# A nanobody against NAD(P)H-quinone oxidoreductase subunit O

A tryptophan on a β-strand is the most distinctive residue of this site on NAD(P)H-quinone oxidoreductase subunit O, from Cyanobacteria bacterium K_Offshore_surface_m2_239. The binder is a nanobody (VHH). All structures and outcomes here are computed, and none has been measured in the laboratory.

Target sequence: MADFSVSLKKGSLVRLNPEAYRGSLEAGASDAEVPAYVLEGPGDILLVKGEHAQIRWRRPVPDVWLRLDQLQPWQP

Starting nanobody: EVQLLESGGGLVQAGDSLRLSCAASGRTFSIGLMGWFRQAPGKEREFVAAINWSGGRTYYADSVKGRFTISRDNAKNTVYLQMNSLKPEDTAIYYCAAMRKGLLGSFSDENNIDYWGQGTQVTVSS

Predicted complex (target, then binder):
Amino acid sequence: MADFSVSLKKGSLVRLNPEAYRGSLEAGASDAEVPAYVLEGPGDILLVKGEHAQIRWRRPVPDVWLRLDQLQPWQP
Amino acid sequence: EVQLLESGGGLVQAGDSLRLSCAASGRTFSIGLMGWFRQAPGKEREFVAAINWSGGRTYYADSVKGRFTISRDNAKNTVYLQMNSLKPEDTAIYYCAAMRKGLLGSFSDENNIDYWGQGTQVTVSS
Repeated sequence: MADFSVSLKKGSLVRLNPEAYRGSLEAGASDAEVPAYVLEGPGDILLVKGEHAQIRWRRPVPDVWLRLDQLQPWQP
Repeated sequence: EVQLLESGGGLVQAGDSLRLSCAASGRTFSIGLMGWFRQAPGKEREFVAAINWSGGRTYYADSVKGRFTISRDNAKNTVYLQMNSLKPEDTAIYYCAAMRKGLLGSFSDENNIDYWGQGTQVTVSS
């Protein structure tokens, strides 16, 4: 049993959990495939609020809020 | 660059139906997802429903599933919220919201929303 959403906090390095993301509201909103930089990571958790975290990806893209249950720890 | 205009709010009795509309204008090609939030007196604004701009997938907050239906008129750049079986707890200001294409943020988190309407009041009396 792994509860990655509970262990994730400000400063954590993450990547998208594609199995948790598939079929979600967020996946349904996208007109494009999930970018490689999101799948590979890392993204930095800048802030956690409720069930969401603000993520900064290592690309020149806007910071975004994602659900903690759709993220997993980044493993170098 | 995108403007959202809600209409259709009003006062109804519990059990009634009401249909909200949200017309998008401006650079609407940049919209990826459109939907609705609501804010009841003294409460935080909460997600209600969303539809992707291409008109396919719909998503609902648990509190409205089975009662509310979101839809889109492709020709009019307009999203509708059909609200059936209304309850007093549905009383709120309903805001149209839109999120741009390509942003992999959660629509259910209002911090990711790029465009907001001014809101329309829905009041459900018992």

Numbering is sequential along each chain and follows no antibody scheme. At the start, the nanobody's CDR3 lies against target Trp65 through Ser106, Asp109, Asn111 and Asn112, while its Leu104 meets target Tyr21, Val34 and Val38. CDR1 and CDR2 touch the target loop between Gly23 and Ala29. Every mutation is in the nanobody, and each candidate is compared with the baseline, the best design up to that point.

## Asn52Asp + Gly105Leu + Ser108Thr + Asn112Arg

This candidate is predicted to bind worse, and it has no reliable modelled pose. In the baseline, Asn52 (CDR2), Gly105 and Ser108 (CDR3) only graze the target, whereas Asn112 packs on target Trp65 and hydrogen-bonds to its backbone. A long arginine may not reproduce that fit, but any of the four mutations could be responsible.

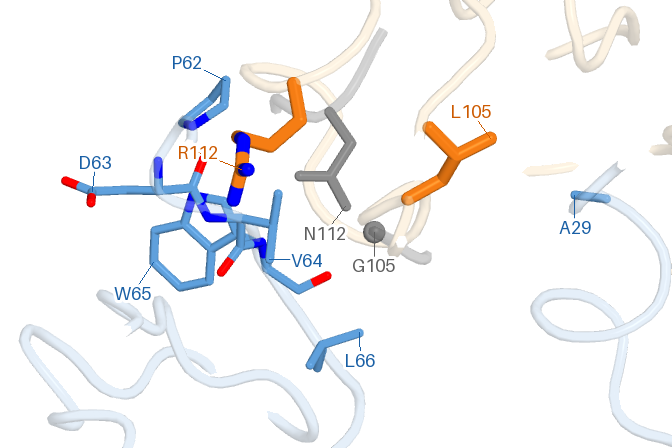
Gly105Leu and Asn112Arg laid onto the baseline pose near target Val64, Trp65 and Leu66, with old side chains gray, new ones orange and target residues blue. In every panel, a dashed line is a polar contact in that particular model; some don't hold up in repeat predictions, and the text doesn't count them.

## Gly105Thr

Gly105Thr alone is expected to hurt greatly. The glycine brushes target Glu26, Val64, Trp65 and Leu66, and with threonine the complex cannot be placed confidently. A β-branched side chain may crowd this spot or restrict the backbone of CDR3.

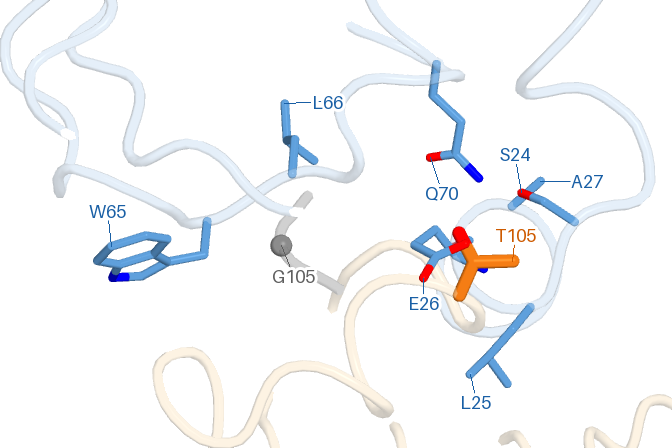
Gly105Thr laid onto the baseline pose near target Glu26, Trp65 and Leu66.

## Leu104Gly + Ser106Gly + Asp109Asn

Predicted binding is about the same, so the baseline stays. Gly104 gives up the leucine's packing on target Tyr21, Val34 and Val38, and CDR2 Tyr59 loses its packing on target Leu25. Gly106 no longer packs on target Glu26 but keeps the backbone hydrogen bond to Trp65, and Asn109 lies on His52 and Trp65 as the aspartate did. The preserved contacts along the strand may explain the tolerance.

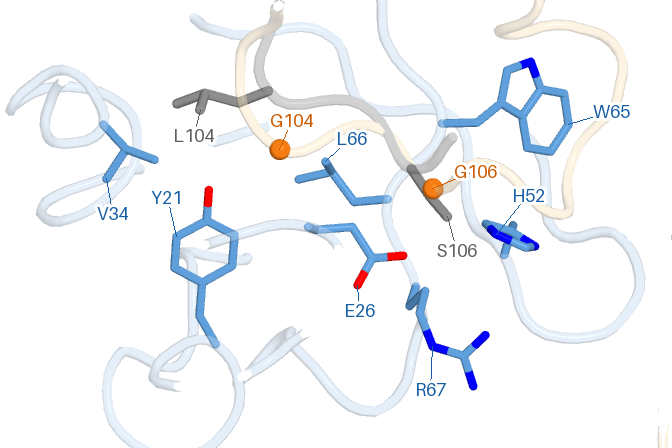
Leu104Gly and Ser106Gly with target Tyr21, Glu26, Val34 and Trp65.

## Asn111Thr

With Asn111Thr, the nanobody is predicted to bind worse. The asparagine packs on target Trp65, and its replacement yields no dependable pose. Threonine branches close to the backbone and may cover the indole ring less well than a flat amide does.

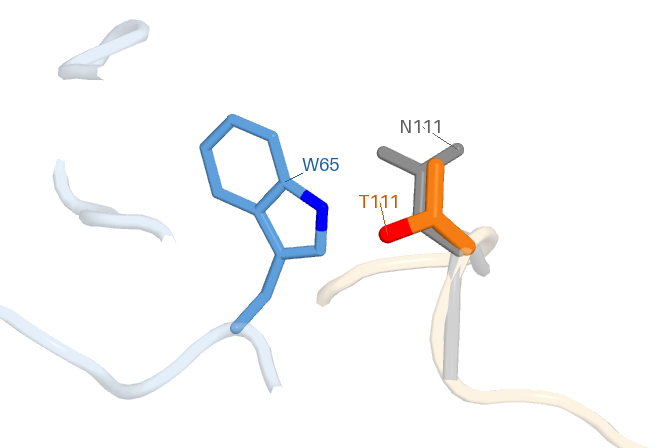
Asn111Thr with target Trp65.

## Gly32Ile + Leu33Tyr + Ser106Ile

These mutations are expected to hurt, and the pose becomes uncertain. In the baseline CDR1, Gly32 skims target Ala29 and Asp31, and Leu33 packs on Ala29. Ser106 packs on target Glu26 and pairs with the Trp65 backbone. All three replacements add bulk, so crowding is plausible, though its location is unknown.

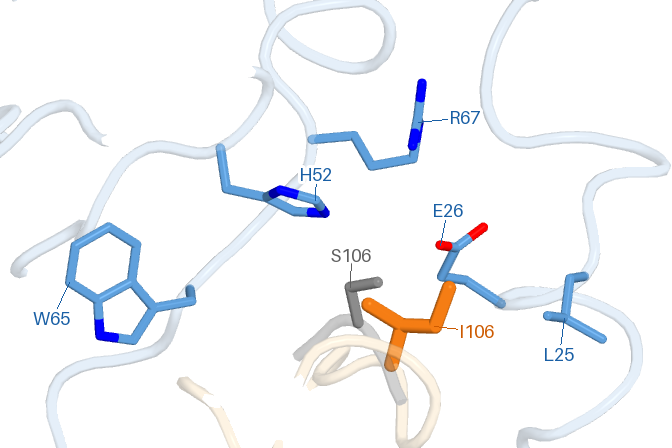
Ser106Ile with target Leu25, Glu26, His52 and Trp65.

## Ser106His

Ser106His leaves predicted binding essentially unchanged and is not kept. The histidine still packs on target Glu26 and also reaches Leu66. However, the backbone hydrogen bond to Trp65 disappears, as does the packing of nanobody Leu103 on target Val64. The gain and the losses may cancel.

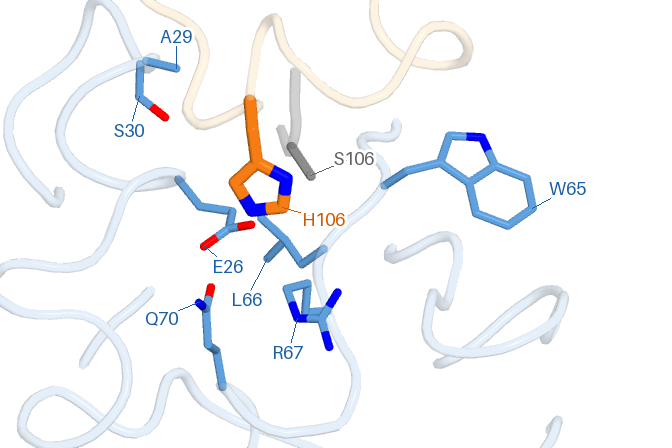
Ser106His with target Glu26, Trp65 and Leu66.

## Leu103Ala + Ser106Met + Phe107Trp + Asp109Gln

The candidate is predicted to bind worse, with no trustworthy pose. Alanine shortens the side chain that packed on target Val64. The other mutations enlarge CDR3 residues lying beside target Glu26 (Ser106 and Phe107) or on His52 and Trp65 (Asp109). Lost packing and added bulk are both possible causes.

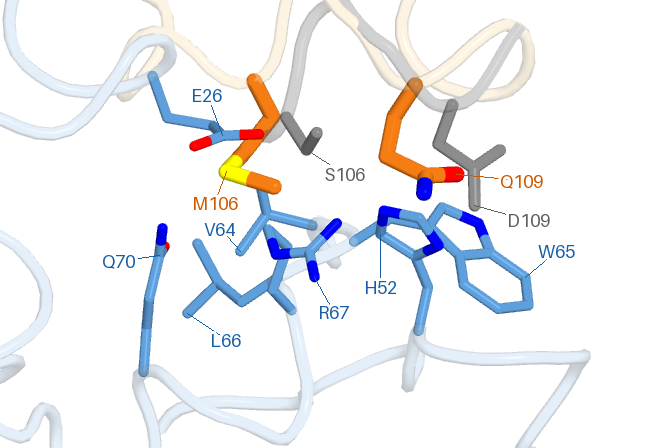
Ser106Met and Asp109Gln with target Glu26, His52 and Trp65.

## Ser54Arg + Leu103Ile + Leu104Val + Asp109Ser

This combination is predicted to bind better and becomes the baseline. In CDR2, Ser54 had no steady contact, whereas Arg54 forms a salt bridge with target Asp31. Framework Glu44 gains another with target Lys49.

In CDR3, Ile103 largely lets go of target Val64, and Val104 packs on Tyr21 without the leucine's hold on Val34 and Val38. Ser109 keeps the packing on His52 and Trp65. The new charge pairs may outweigh the reduced nonpolar contact, but no single mutation can be credited.

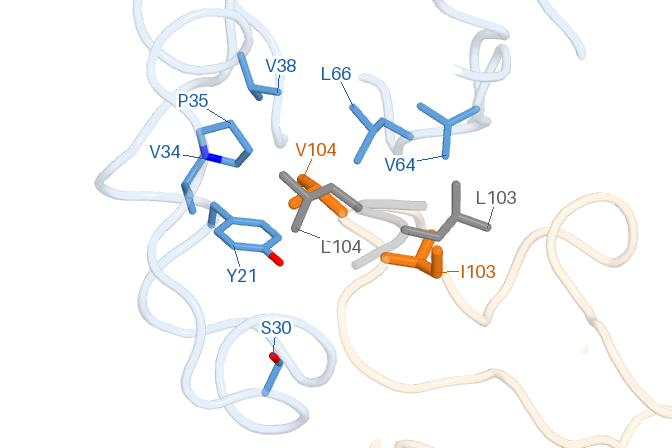
Leu104Val and Leu103Ile with target Tyr21, Val34, Val38 and Val64.

## Thr58Ile + Tyr59Glu + Asn112Val

Together, these mutations are expected to hurt. In CDR2, Ile58 loses the threonine's faint contact with target Leu25. Glu59 packs on Leu25, which the tyrosine only grazed in this baseline, but brings a negative charge near target Glu26. Val112 lacks the asparagine's hydrogen bond and packing with Trp65, and nanobody Ser109 loses its packing on target His52. Repulsion and a looser hold on the strand could both contribute.

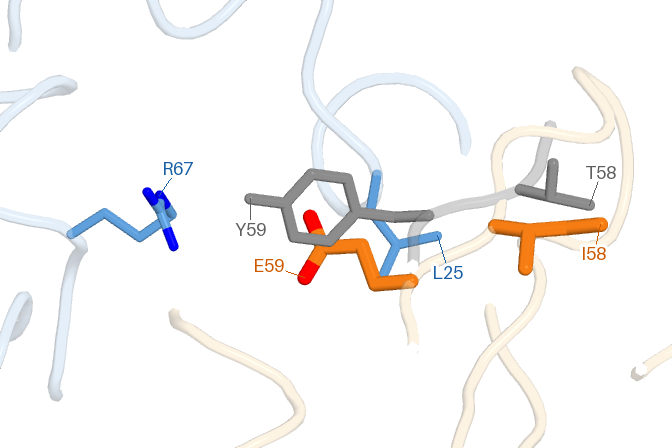
Tyr59Glu and Thr58Ile with target Leu25 and Arg67.

## Arg57Ser + Val104Phe + Gly105Ile

The predicted result is worse binding. Phe104 reaches beyond target Tyr21 to Leu16, Val34, Pro35, Val38 and Leu66, and Ile105 packs on Val64. In CDR2, however, Ser57 loses the arginine's packing on target Leu25 and its hydrogen bonds to the Gly23 and Ser24 backbone.

The pose shifts, with nanobody Tyr59 gaining target Gly28 and Ala29 while Leu33 and Asn52 lose packing on the same loop. Filling the nonpolar patch apparently does not make up for the other changes.

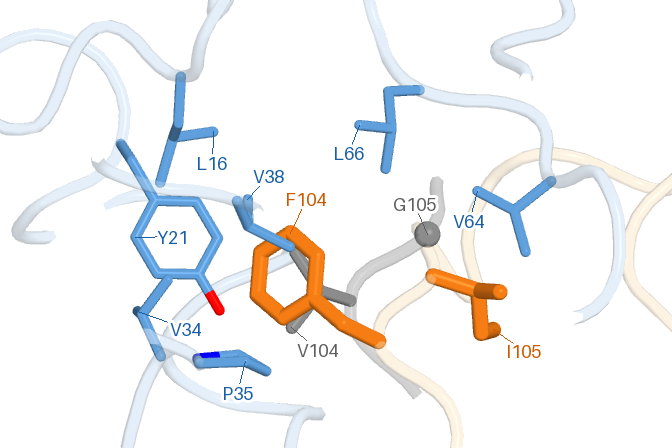
Val104Phe and Gly105Ile with target Leu16, Tyr21, Val34, Val38 and Val64.

## Arg54Tyr + Gly105Asn + Ser108Ala

This candidate is predicted to bind far worse, and no convincing pose emerges. Tyrosine cannot form the salt bridge to target Asp31, and alanine lacks the hydroxyl with which Ser108 hydrogen-bonds to target His52 in this baseline. Asn105 also adds bulk where threonine was poorly tolerated. The three effects cannot be separated.

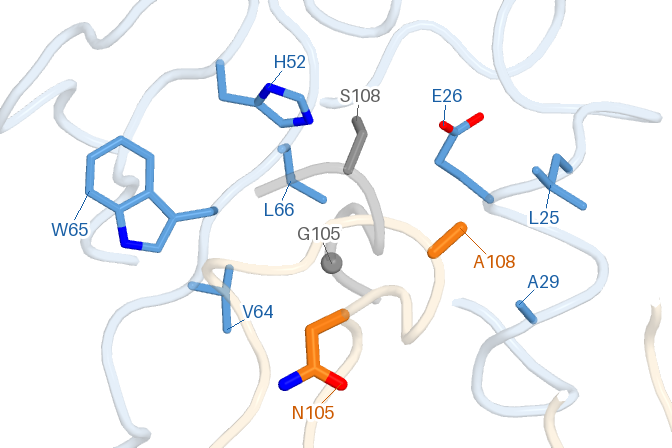
Gly105Asn and Ser108Ala with target Glu26, His52, Val64 and Trp65.

## Asn52Gly + Lys101Arg + Gly105Asn + Ser109Gly

The set is expected to hurt badly, leaving the pose unresolved. The glycines remove side chains that packed on target Leu25 and Ala29 (Asn52) and on His52 and Trp65 (Ser109). CDR3 Lys101 only brushed Ala29, and arginine keeps its charge. Gly105Asn recurs in a large loss, which makes it suspect without isolating it.

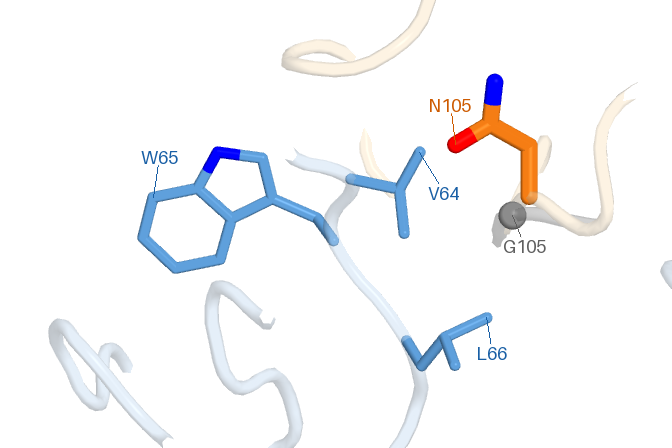
Gly105Asn with target Val64, Trp65 and Leu66.

## Arg54His + Tyr59Val + Val104Leu + Ser108Arg

Here the nanobody is predicted to bind much worse and cannot be positioned reliably. Mostly neutral histidine is a poor substitute for the arginine paired with target Asp31, and Arg108 puts a long cation where serine bonded to target His52. These seem likelier causes than Val59, which replaces a tyrosine grazing target Leu25 and Arg67, or Leu104, which restores the starting residue beside Tyr21.

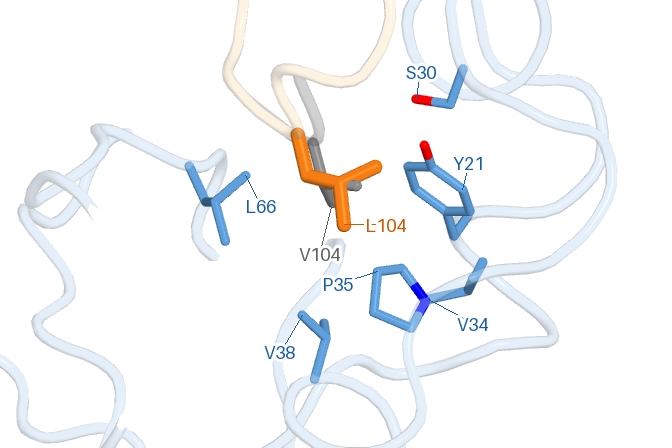
Val104Leu with target Tyr21, Val34 and Val38.

## Ser109Pro

Ser109Pro is expected to hurt severely. The serine packs on target His52 and Trp65, whereas proline makes no steady contact. Neighbouring Ser108 loses its hydrogen bond to His52, and nanobody Leu33 and Asn52 lose packing on the target loop. New interactions, from Ser106 to the Trp65 backbone and from Glu110 to target Lys49, do not compensate. Proline's constrained backbone probably reshapes this part of CDR3.

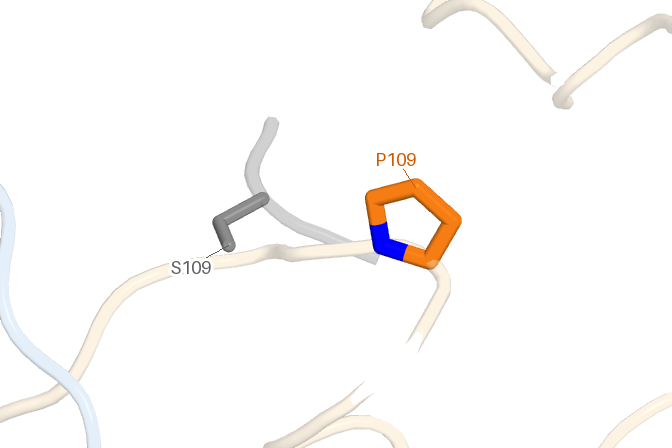
Ser109Pro, with the old binder laid onto the new pose and no target residue close enough to draw.

## Asn111Phe

Asn111Phe is predicted to bind better and is carried forward. Like asparagine, phenylalanine packs on target Trp65, but its ring offers a broader nonpolar face. Given the loss with threonine, a flat side chain seems to suit this position.

Contacts with the target loop also rearrange. Nanobody Asn52 moves from Ala29 to Gly28, and Gly102 gains a backbone hydrogen bond with Ala29, while Leu33 and Phe107 lose their interactions with Glu26.

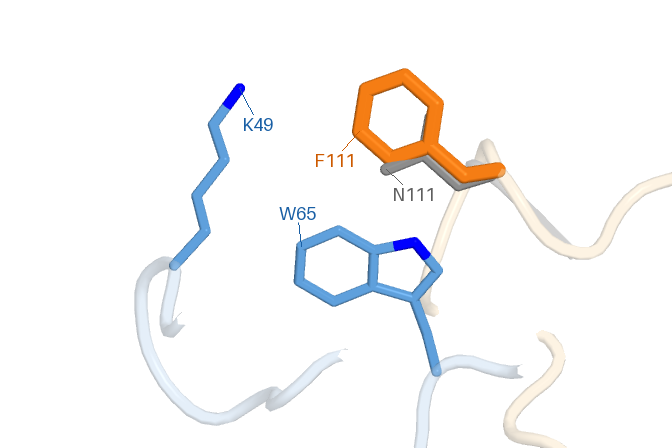
Asn111Phe with target Lys49 and Trp65.

## Tyr59Lys

Tyr59Lys makes little predicted difference, and the baseline is retained. Lysine packs on target Leu25, as tyrosine now does, but places a positive charge near target Arg67. Nanobody Leu33 and Asn52 gain packing on the target loop, while Gly102 and Ser106 lose hydrogen bonds to it. These changes may offset one another.

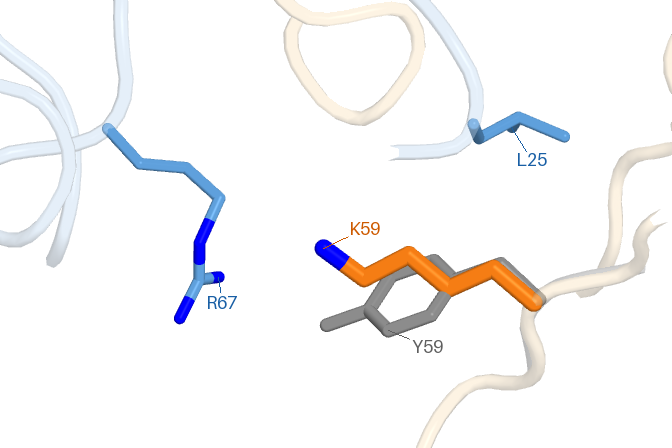
Tyr59Lys with target Leu25 and Arg67.

## Gly105Ala + Ser106Ala + Ser109Asn

These mutations are expected to help, and the candidate becomes the baseline. Ala105 packs on target Val64, suggesting room for a methyl group beside the strand. Ala106 gives up the serine's contacts with target Glu26 and His52, but keeps the backbone bond to Trp65 and packs on Leu66. Asn109 adds a hydrogen bond to His52 while still packing on it and on Trp65.

Nanobody Leu33 and Phe107 regain target Glu26, Asn52 returns from Gly28 to Ala29, and Arg54 loses a hydrogen bond to the target Ser30 backbone. A closer fit along the strand may explain the gain, which belongs to the set as a whole.

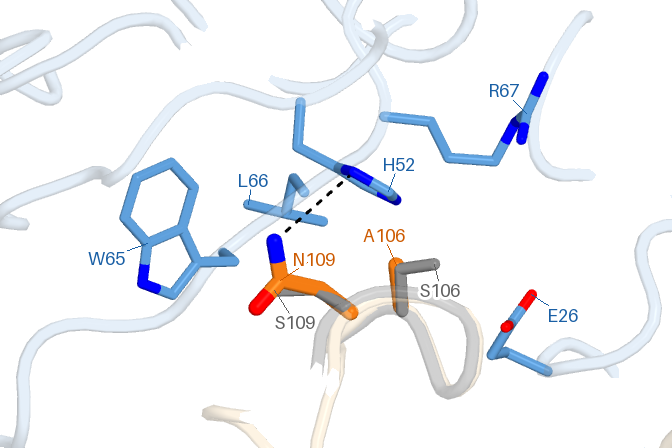
Ser106Ala and Ser109Asn with target Glu26, His52, Trp65 and Leu66.

## The final design

The best design overall carries Ser54Arg + Leu103Ile + Leu104Val + Gly105Ala + Ser106Ala + Asp109Asn + Asn111Phe relative to the start. It is predicted to bind far better, with a confidently modelled interface.

Final nanobody: EVQLLESGGGLVQAGDSLRLSCAASGRTFSIGLMGWFRQAPGKEREFVAAINWRGGRTYYADSVKGRFTISRDNAKNTVYLQMNSLKPEDTAIYYCAAMRKGIVAAFSNEFNIDYWGQGTQVTVSS

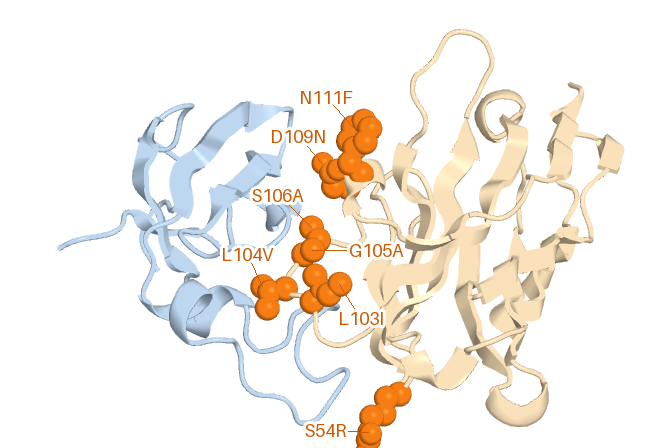
The whole final complex, with the target pale blue, the binder pale orange and side chains that differ from the start as orange spheres.

## What the target wants from a binder

The predictions favor a CDR3 fitted closely along the target strand from Val64 to Leu66. Target Trp65 is best served by an aromatic ring at nanobody position 111, with Asn112 and the backbone of residue 106 supplying hydrogen bonds. Small polar residues, Ser108 and Asn109, suit target His52. Alanine fits at 105 and 106, although 106 also tolerates histidine. Valine at 104 is enough for the patch of target Leu16, Tyr21 and Val34.

On the target loop, the favored designs keep nanobody Arg57 bonded to the Gly23 and Ser24 backbone, with Leu33, Asn52 and Tyr59 gathered around Leu25. Framework Glu44 pairs with target Lys49. Arg54 is retained, but its salt bridge to target Asp31 is not among the final contacts, so its role is less certain.

The clearest things to avoid are threonine at 105 or 111 and proline at 109, each predicted to hurt alone. Evidence from combined mutations also argues against anything larger than alanine at 105, a negative charge at 59, and replacing Arg57, Ser108 or Asn112.